Side-chain requirements of a minibinder against a HEAT repeat protein

The starting design was an 83-residue minibinder that laid five strands against the helices and N-terminal segment of a HEAT repeat protein from Zetaproteobacteria. All structures and binding outcomes described here were computed, and none was measured in an assay.

Target sequence: MVEEFANDEERTLFLLETLLNKNESLQLRDSAATYLGHHDSDKALKSLIECACNDHEDARLLTACGDAIAEIWDRNKNFDIDVVLAQVAIPAQLEIRGWINSK

Starting binder: SVNGAESLVTFLGEDRVSLEIDFPDGSSAMVKITREGDEIVLRVLKDGRLFRARESAEDFNFQDPEMAIEVADEVLEEVLELL

Co-folded model of the target and the binder:
Amino acid sequence: MVEEFANDEERTLFLLETLLNKNESLQLRDSAATYLGHHDSDKALKSLIECACNDHEDARLLTACGDAIAEIWDRNKNFDIDVVLAQVAIPAQLEIRGWINSK
Amino acid sequence: SVNGAESLVTFLGEDRVSLEIDFPDGSSAMVKITREGDEIVLRVLKDGRLFRARESAEDFNFQDPEMAIEVADEVLEEVLELL
Repeated sequence: MVEEFANDEERTLFLLETLLNKNESLQLRDSAATYLGHHDSDKALKSLIECACNDHEDARLLTACGDAIAEIWDRNKNFDIDVVLAQVAIPAQLEIRGWINSK
Repeated sequence: SVNGAESLVTFLGEDRVSLEIDFPDGSSAMVKITREGDEIVLRVLKDGRLFRARESAEDFNFQDPEMAIEVADEVLEEVLELL
């Protein structure tokens, strides 16, 4: 029997496990980054930034992380986006700047 | 396959299987199957919502990707009815 499990912590951990596991497919990792952007979890934000700072990650994943970081920032404005921009890899930086400029 | 979806095993571990299920509309589901004692637990993420199902582990082989797809597809059918 299937049941929906509304535990935000378990959902966040599921997504973080997916995002941080380099053995998962790029498509699943991209999706995990996108869904983590829908959360206001400090752990999700920290992990998105860590991933976005890794120049060795695929540019598609870096863009997805940038998009998610920008989405969280836009909802909350509770961290310094310029500090994030200074440290993330170029594909993530370009995505975040695109968010800021579209406002 | 359910609703024309394509199911692909993306990771095979000793006690863990991960799957991606791609629908014709461009959406996807993530499925993870893990062993918990005498049961397997399937966690399905679809449309940002997390669902859980438990099945007996007795008949499940973590090294058989076709079996993982079959079980995941069955659980996904139930998930889609809740959406």

Binder Met30, Leu45 and Leu50 gathered around target Phe14. Nearby, binder Arg16, Lys32 and Arg43 formed salt bridges among target Glu10, Glu17 and Glu24. On the fifth strand, binder Leu50 and Arg52 paired backbone to backbone with target Phe5 and Glu3, while the binder's helix rested against target Val2. This design was the first lead, and all mutations refer to the binder.

1. In the Thr10Phe/Glu20Leu/Arg43Tyr/Arg52Asn variant, predicted recognition of the target was poorer than in the starting design. Binder positions 43 and 52 lost their salt bridges to target Glu10 and Glu3, and position 20 lost hydrogen bonds to target Ser25 and Gln27. New packing, including binder Tyr43 against target Phe5, apparently did not compensate.

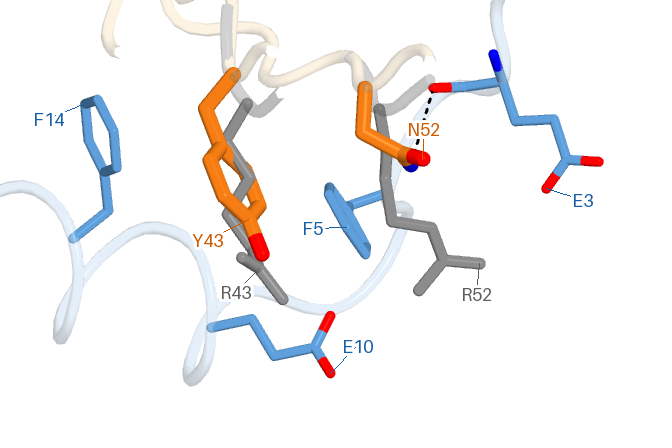
Arg52Asn and Arg43Tyr beside target Glu3, Phe5, Glu10 and Phe14, with old side chains gray, new ones orange and target residues blue. The close-ups each come from a single predicted structure, whose polar contacts are dashed; the description keeps to bonds found in a majority of the models.

2. Met30Gln/Gly48Ser was essentially neutral for predicted binding. Binder Gln30, on the third strand, kept target Phe14 and Leu28 but exchanged contact with target Ser31 and Tyr35 for a hydrogen bond to target Thr18, perhaps an even trade. Binder Ser48 preserved the loop's backbone bond to target Arg11.

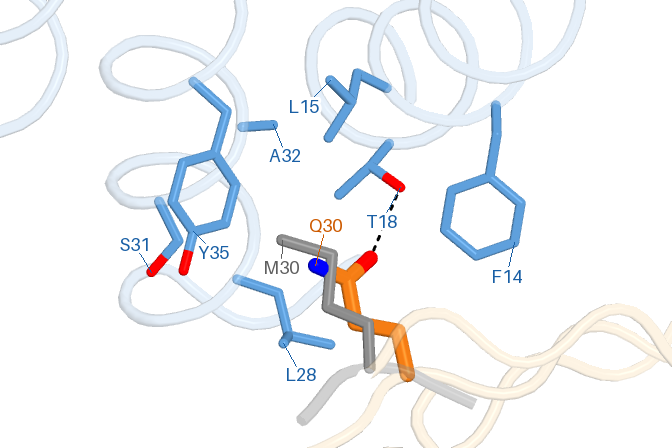
Met30Gln among target Phe14, Thr18, Leu28, Ser31 and Tyr35.

3. Met30Leu/Leu45Val/Asp47Val/Glu78Ile was expected to bind more loosely than the current lead. Binder Leu30 reached only target Leu28, and binder Val45 kept target Phe14 but lost Tyr35. Thinner packing across the sheet was a plausible cause, although no mutation was isolated.

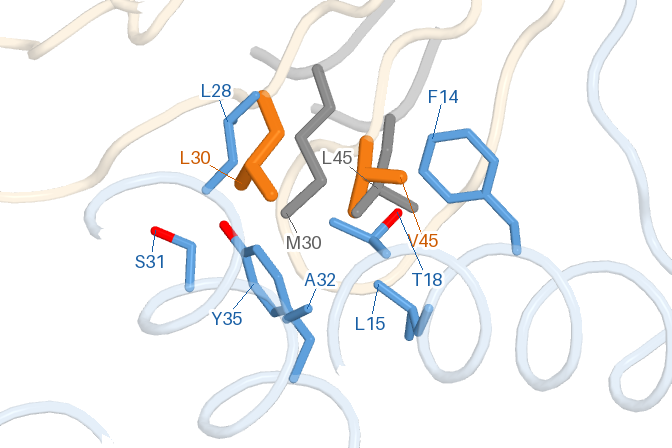
Met30Leu and Leu45Val facing target Phe14, Leu28 and Tyr35.

4. The Met30Leu/Leu82Phe variant showed roughly unchanged predicted binding. Here binder Leu30 touched target Phe14, Thr18 and Leu28, while Phe82 on the binder's helix met target Val2 as leucine had. Met30Leu alone therefore seemed unlikely to explain the preceding loss.

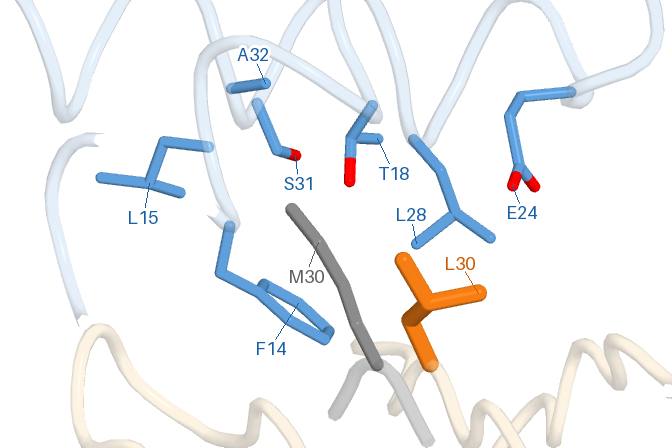
Met30Leu near target Phe14, Thr18 and Leu28.

5. With Ser18Arg, modelled recognition was poorer than in the current lead. The serine, on the binder's second strand, had hydrogen-bonded to target Glu24. Arginine might have suited that acid in charge but not in length; without a reliable model of the complex, this remained conjecture.

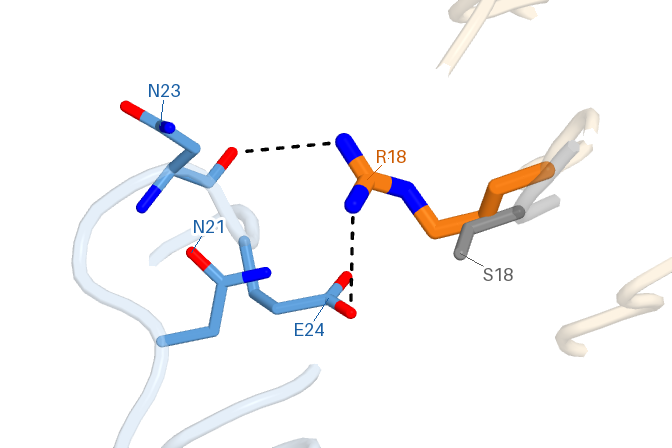
Ser18Arg beside target Asn21, Asn23 and Glu24.

6. Arg49Lys/Leu50Ala/Arg54Ser/Glu78Asp amounted to a loss for predicted binding. Binder Arg49 had formed a salt bridge with target Glu4, and binder Leu50 had lain against target Glu10, Arg11 and Phe14. The variant could not be placed confidently, so a weakened grip along the fifth strand could only be inferred.

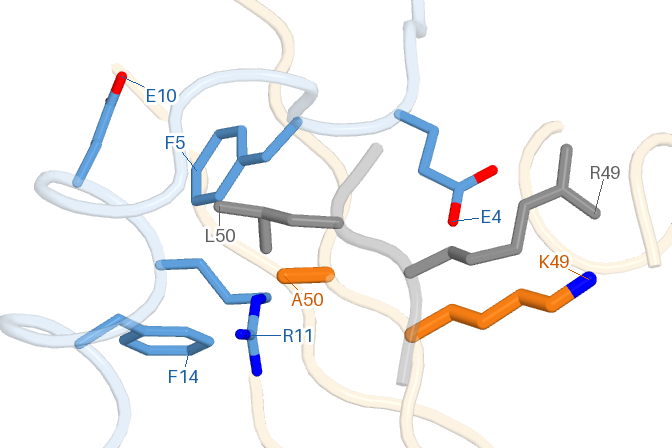
Leu50Ala and Arg49Lys with target Glu4, Phe5, Glu10, Arg11 and Phe14.

7. Leu19Tyr was computed to bind about as tightly as the current lead. Both side chains at this second-strand position only grazed target Leu28, presumably leaving the ring little to contribute. The starting design remained the lead.

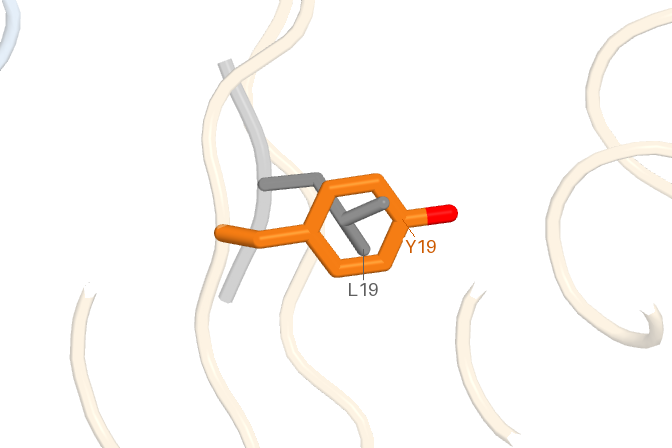
Leu19Tyr, with no target residue near enough to draw.

8. The Lys32Arg/Leu45Val variant showed improved predicted binding and became the current lead. On the third strand, binder Arg32 retained lysine's salt bridges to target Glu17 and Glu24 and its hydrogen bond to target Thr18. It added packing against target Glu17 and a bond to the backbone of target Phe14, consistent with a guanidinium group's ability to serve several acceptors at once. Binder Val45 still touched target Phe14 and Tyr35. The contacts pointed toward arginine, but the two mutations were not separated.

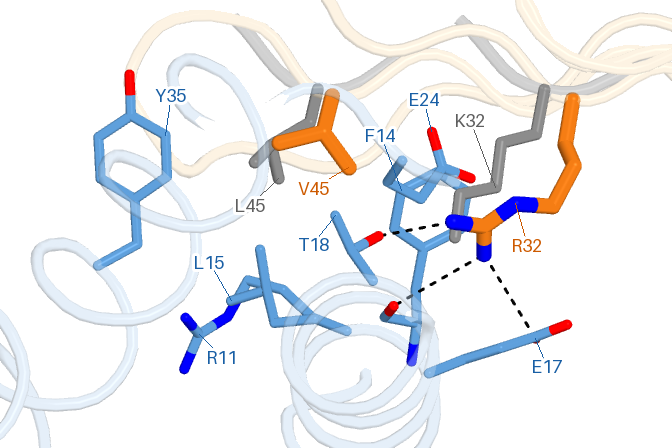
Lys32Arg and Leu45Val against target Phe14, Glu17, Thr18, Glu24 and Tyr35.

9. In the Met30Val/Arg32Met variant, predicted recognition was far poorer than in the current lead. No dependable pose emerged. Methionine could not reproduce the salt bridges of binder Arg32, and valine was probably too short to cover the surface between target Phe14, Leu28 and Tyr35.

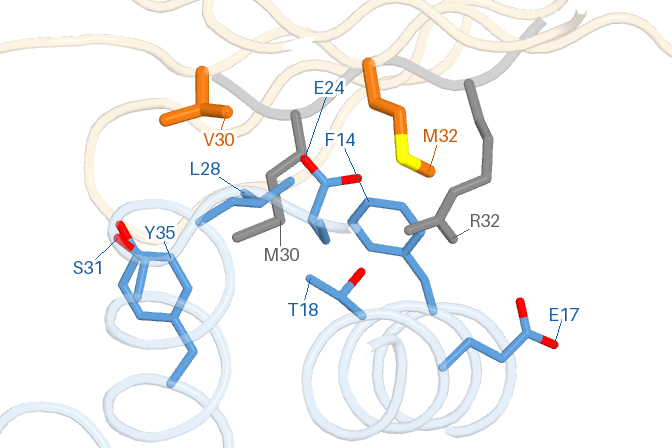
Met30Val and Arg32Met with target Phe14, Glu17, Glu24, Leu28 and Tyr35.

10. Arg32Phe on its own was a large loss for predicted binding. The ring lay against target Phe14, Thr18, Glu24 and Leu28, but both salt bridges and both hydrogen bonds of the arginine disappeared. Nonpolar contact seemed a poor substitute for a positive hydrogen-bond donor beside these acids.

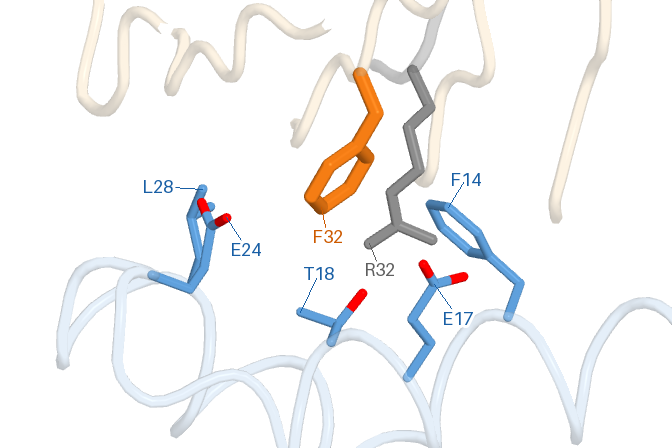
Arg32Phe among target Phe14, Glu17, Thr18, Glu24 and Leu28.

11. Glu20Gln/Arg43Tyr was expected to bind much more loosely than the current lead. Binder position 20 shifted from target Ser25 and Leu28 to Gln27, while binder Tyr43 kept target Phe14 but lacked the salt bridge to Glu10. The same two charges had been removed in variant 1, but their separate importance remained unresolved.

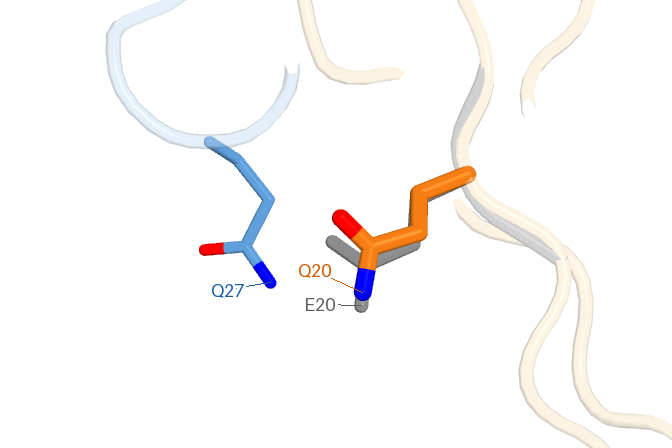
Glu20Gln beside target Gln27, with the old binder laid onto the new pose.

12. The Ser18Arg/Arg52His variant showed sharply reduced predicted binding. In the lead, binder Ser18 only brushed target Glu24, whereas binder Arg52 paired with the backbone of target Glu3 and leaned on Phe5. The new contacts were too uncertain to interpret, and Ser18Arg had already been unfavorable alone, so histidine could not take all the blame.

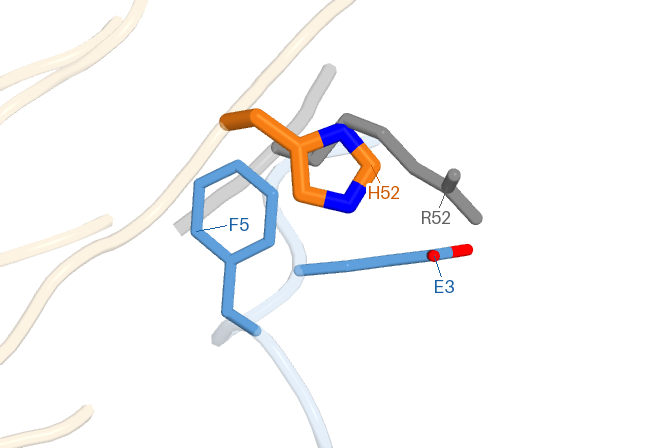
Arg52His near target Glu3 and Phe5.

13. With Arg32Lys/Phe51Ile/Arg52Pro/Arg54Gln, modelled recognition fell far below that of the current lead. Binder Lys32 made neither salt bridge, although it had made both in the starting design. Binder position 51 moved from target Val2 and Glu4 to Phe5, and binder Pro52 kept a backbone bond to target Glu3 but lost Phe5. Binder Arg49 also released target Glu4. These losses apparently outweighed a new backbone bond between binder Gln54 and target Met1.

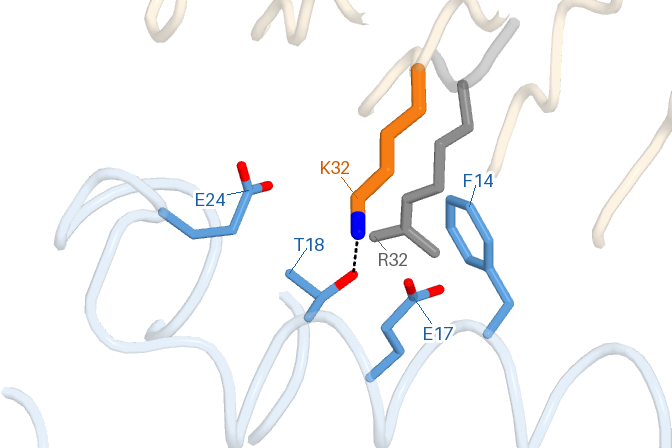
Arg32Lys with target Phe14, Glu17, Thr18 and Glu24.

14. Gly4Asp was predicted to bind much more tightly than the current lead and was carried forward. Neither residue at this binder loop position made a persistent contact with the target, so the contacts did not explain the gain.

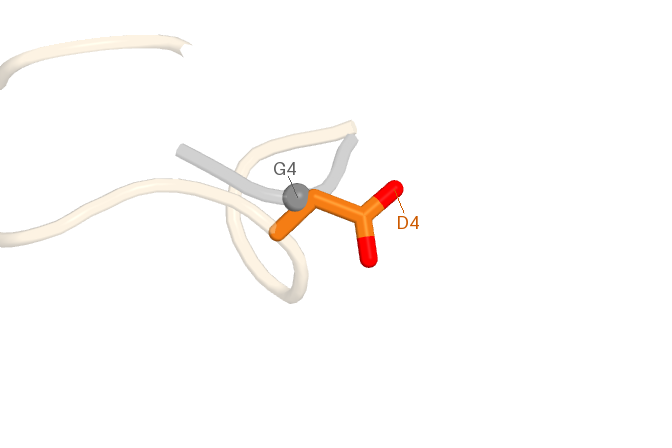
Gly4Asp, with no target residue within drawing distance.

15. The Phe11Val/Ser28Glu/Val45Tyr/Gly48Glu variant showed improved predicted binding and became the current lead. Binder Tyr45, on the fourth strand, added target Arg11 and Leu15 to the contacts with target Phe14 and Tyr35. Binder position 28 traded a hydrogen bond to target Gln27 for bonds to Ser31 and Tyr35. Binder position 48 gave up its backbone bond to target Arg11, instead touching target Tyr35 and bonding to His38. Binder position 11 had no lasting contact before or after. Together, the longer side chains plausibly helped by enclosing target Tyr35.

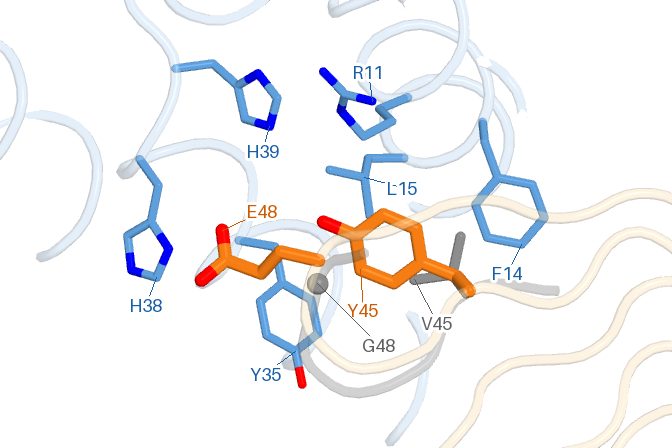
Val45Tyr and Gly48Glu against target Arg11, Phe14, Leu15, Tyr35 and His38.

16. In the Leu12Phe variant, predicted recognition was poorer than in the current lead. Leucine in this binder loop had rested on target Asn23 and Glu24, whereas phenylalanine found no stable partner. Binder Glu48 also lost target Tyr35, suggesting that the bulkier ring had shifted the fit.

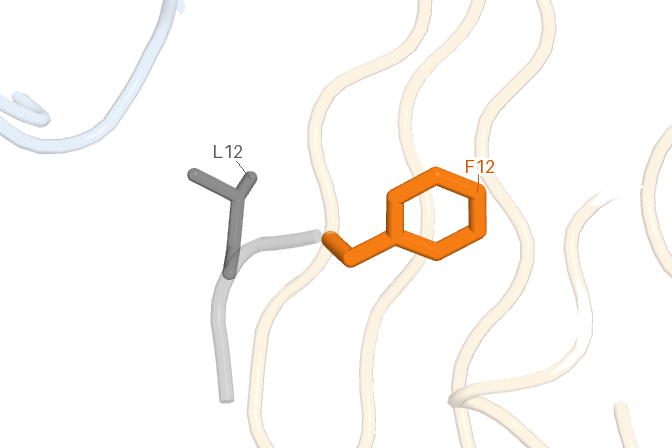
Leu12Phe, with the old binder laid onto the new pose and no target residue close enough to draw.

17. Arg52Tyr represented a large loss for predicted binding. In the lead, the arginine formed both a backbone bond and a salt bridge with target Glu3 and lay against target Phe5. The variant gave no trustworthy pose, but a flexible, positive side chain probably suited this acidic segment better than a neutral ring.

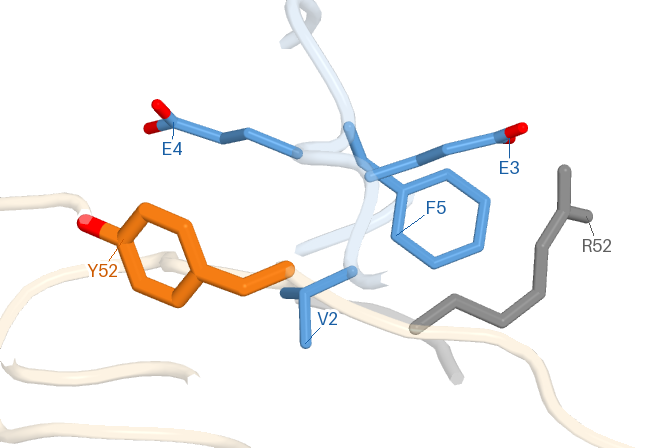
Arg52Tyr beside target Val2, Glu3, Glu4 and Phe5, with the variant laid onto the earlier design's pose.

18. Arg32Thr/Arg43Trp/Leu50Gly/Val75Phe was computed to bind far more loosely than the current lead. Binder Thr32 retained only packing against target Phe14, and binder Gly50 only the backbone bond to target Phe5. Added contacts from binder Trp43 to target Phe5 and from binder Phe75 to target Val2 seemingly could not offset this.

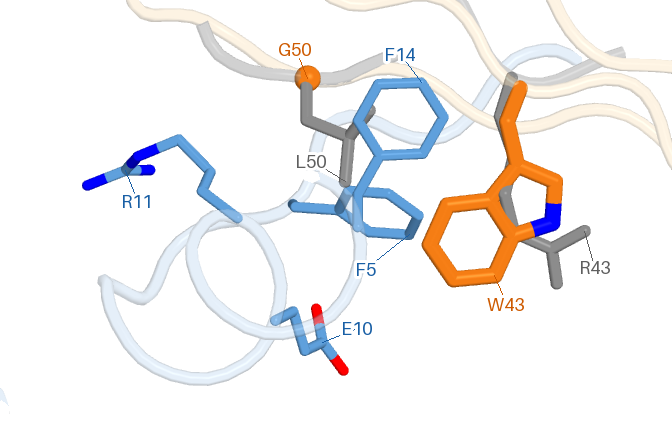
Leu50Gly and Arg43Trp with target Phe5, Glu10, Arg11 and Phe14.

19. The Leu50Ala variant showed greatly reduced predicted binding. Alanine preserved the backbone bond to target Phe5 but lost all packing against target Phe5, Glu10, Arg11 and Phe14. This isolated a side chain also removed in variants 6 and 18, and implied that strand pairing needed the support of nonpolar bulk in this hollow.

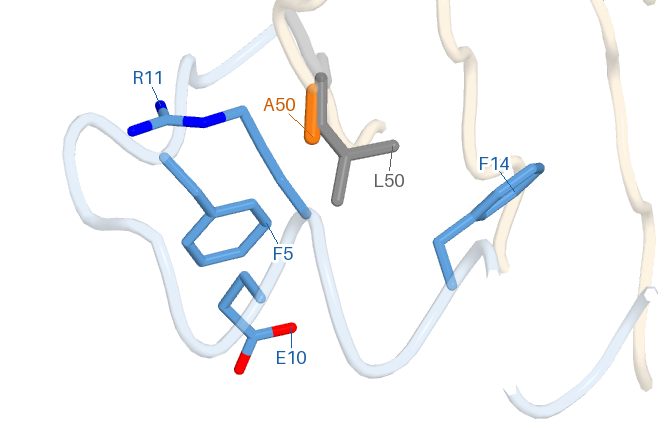
Leu50Ala among target Phe5, Glu10, Arg11 and Phe14.

The best design overall was variant 15, which carried Gly4Asp/Phe11Val/Ser28Glu/Lys32Arg/Leu45Tyr/Gly48Glu relative to the start. Its predicted binding was far better than that of the starting design, and its interface was modelled with confidence.

Final binder: SVNDAESLVTVLGEDRVSLEIDFPDGSEAMVRITREGDEIVLRVYKDERLFRARESAEDFNFQDPEMAIEVADEVLEEVLELL

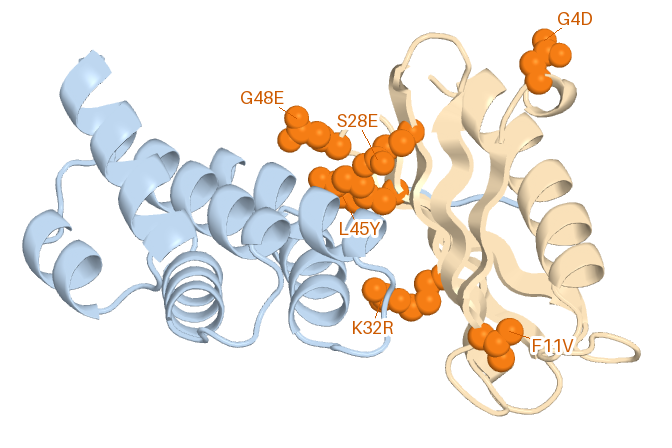
The final complex, with the target pale blue, the binder pale orange and side chains that differ from the start as orange spheres.

Taken together, the predictions favored three binder anchors, each supported by a single mutation: arginine at 32 to engage target Phe14, Glu17 and Thr18; leucine at 50 to fill the space between target Phe5 and Phe14; and arginine at 52 beside target Glu3. They also favored binder Leu12 over phenylalanine and, as a group that included Val11, binder Glu28, Tyr45 and Glu48 around target Tyr35. Binder Asp4 was strongly preferred to glycine for reasons the contacts did not reveal, while binder position 30 accepted glutamine or leucine in some combinations. The predictions disfavored replacing either anchoring arginine with an aromatic ring, shortening binder Leu50, placing arginine at binder position 18, and neutralizing binder Glu20 and Arg43 together.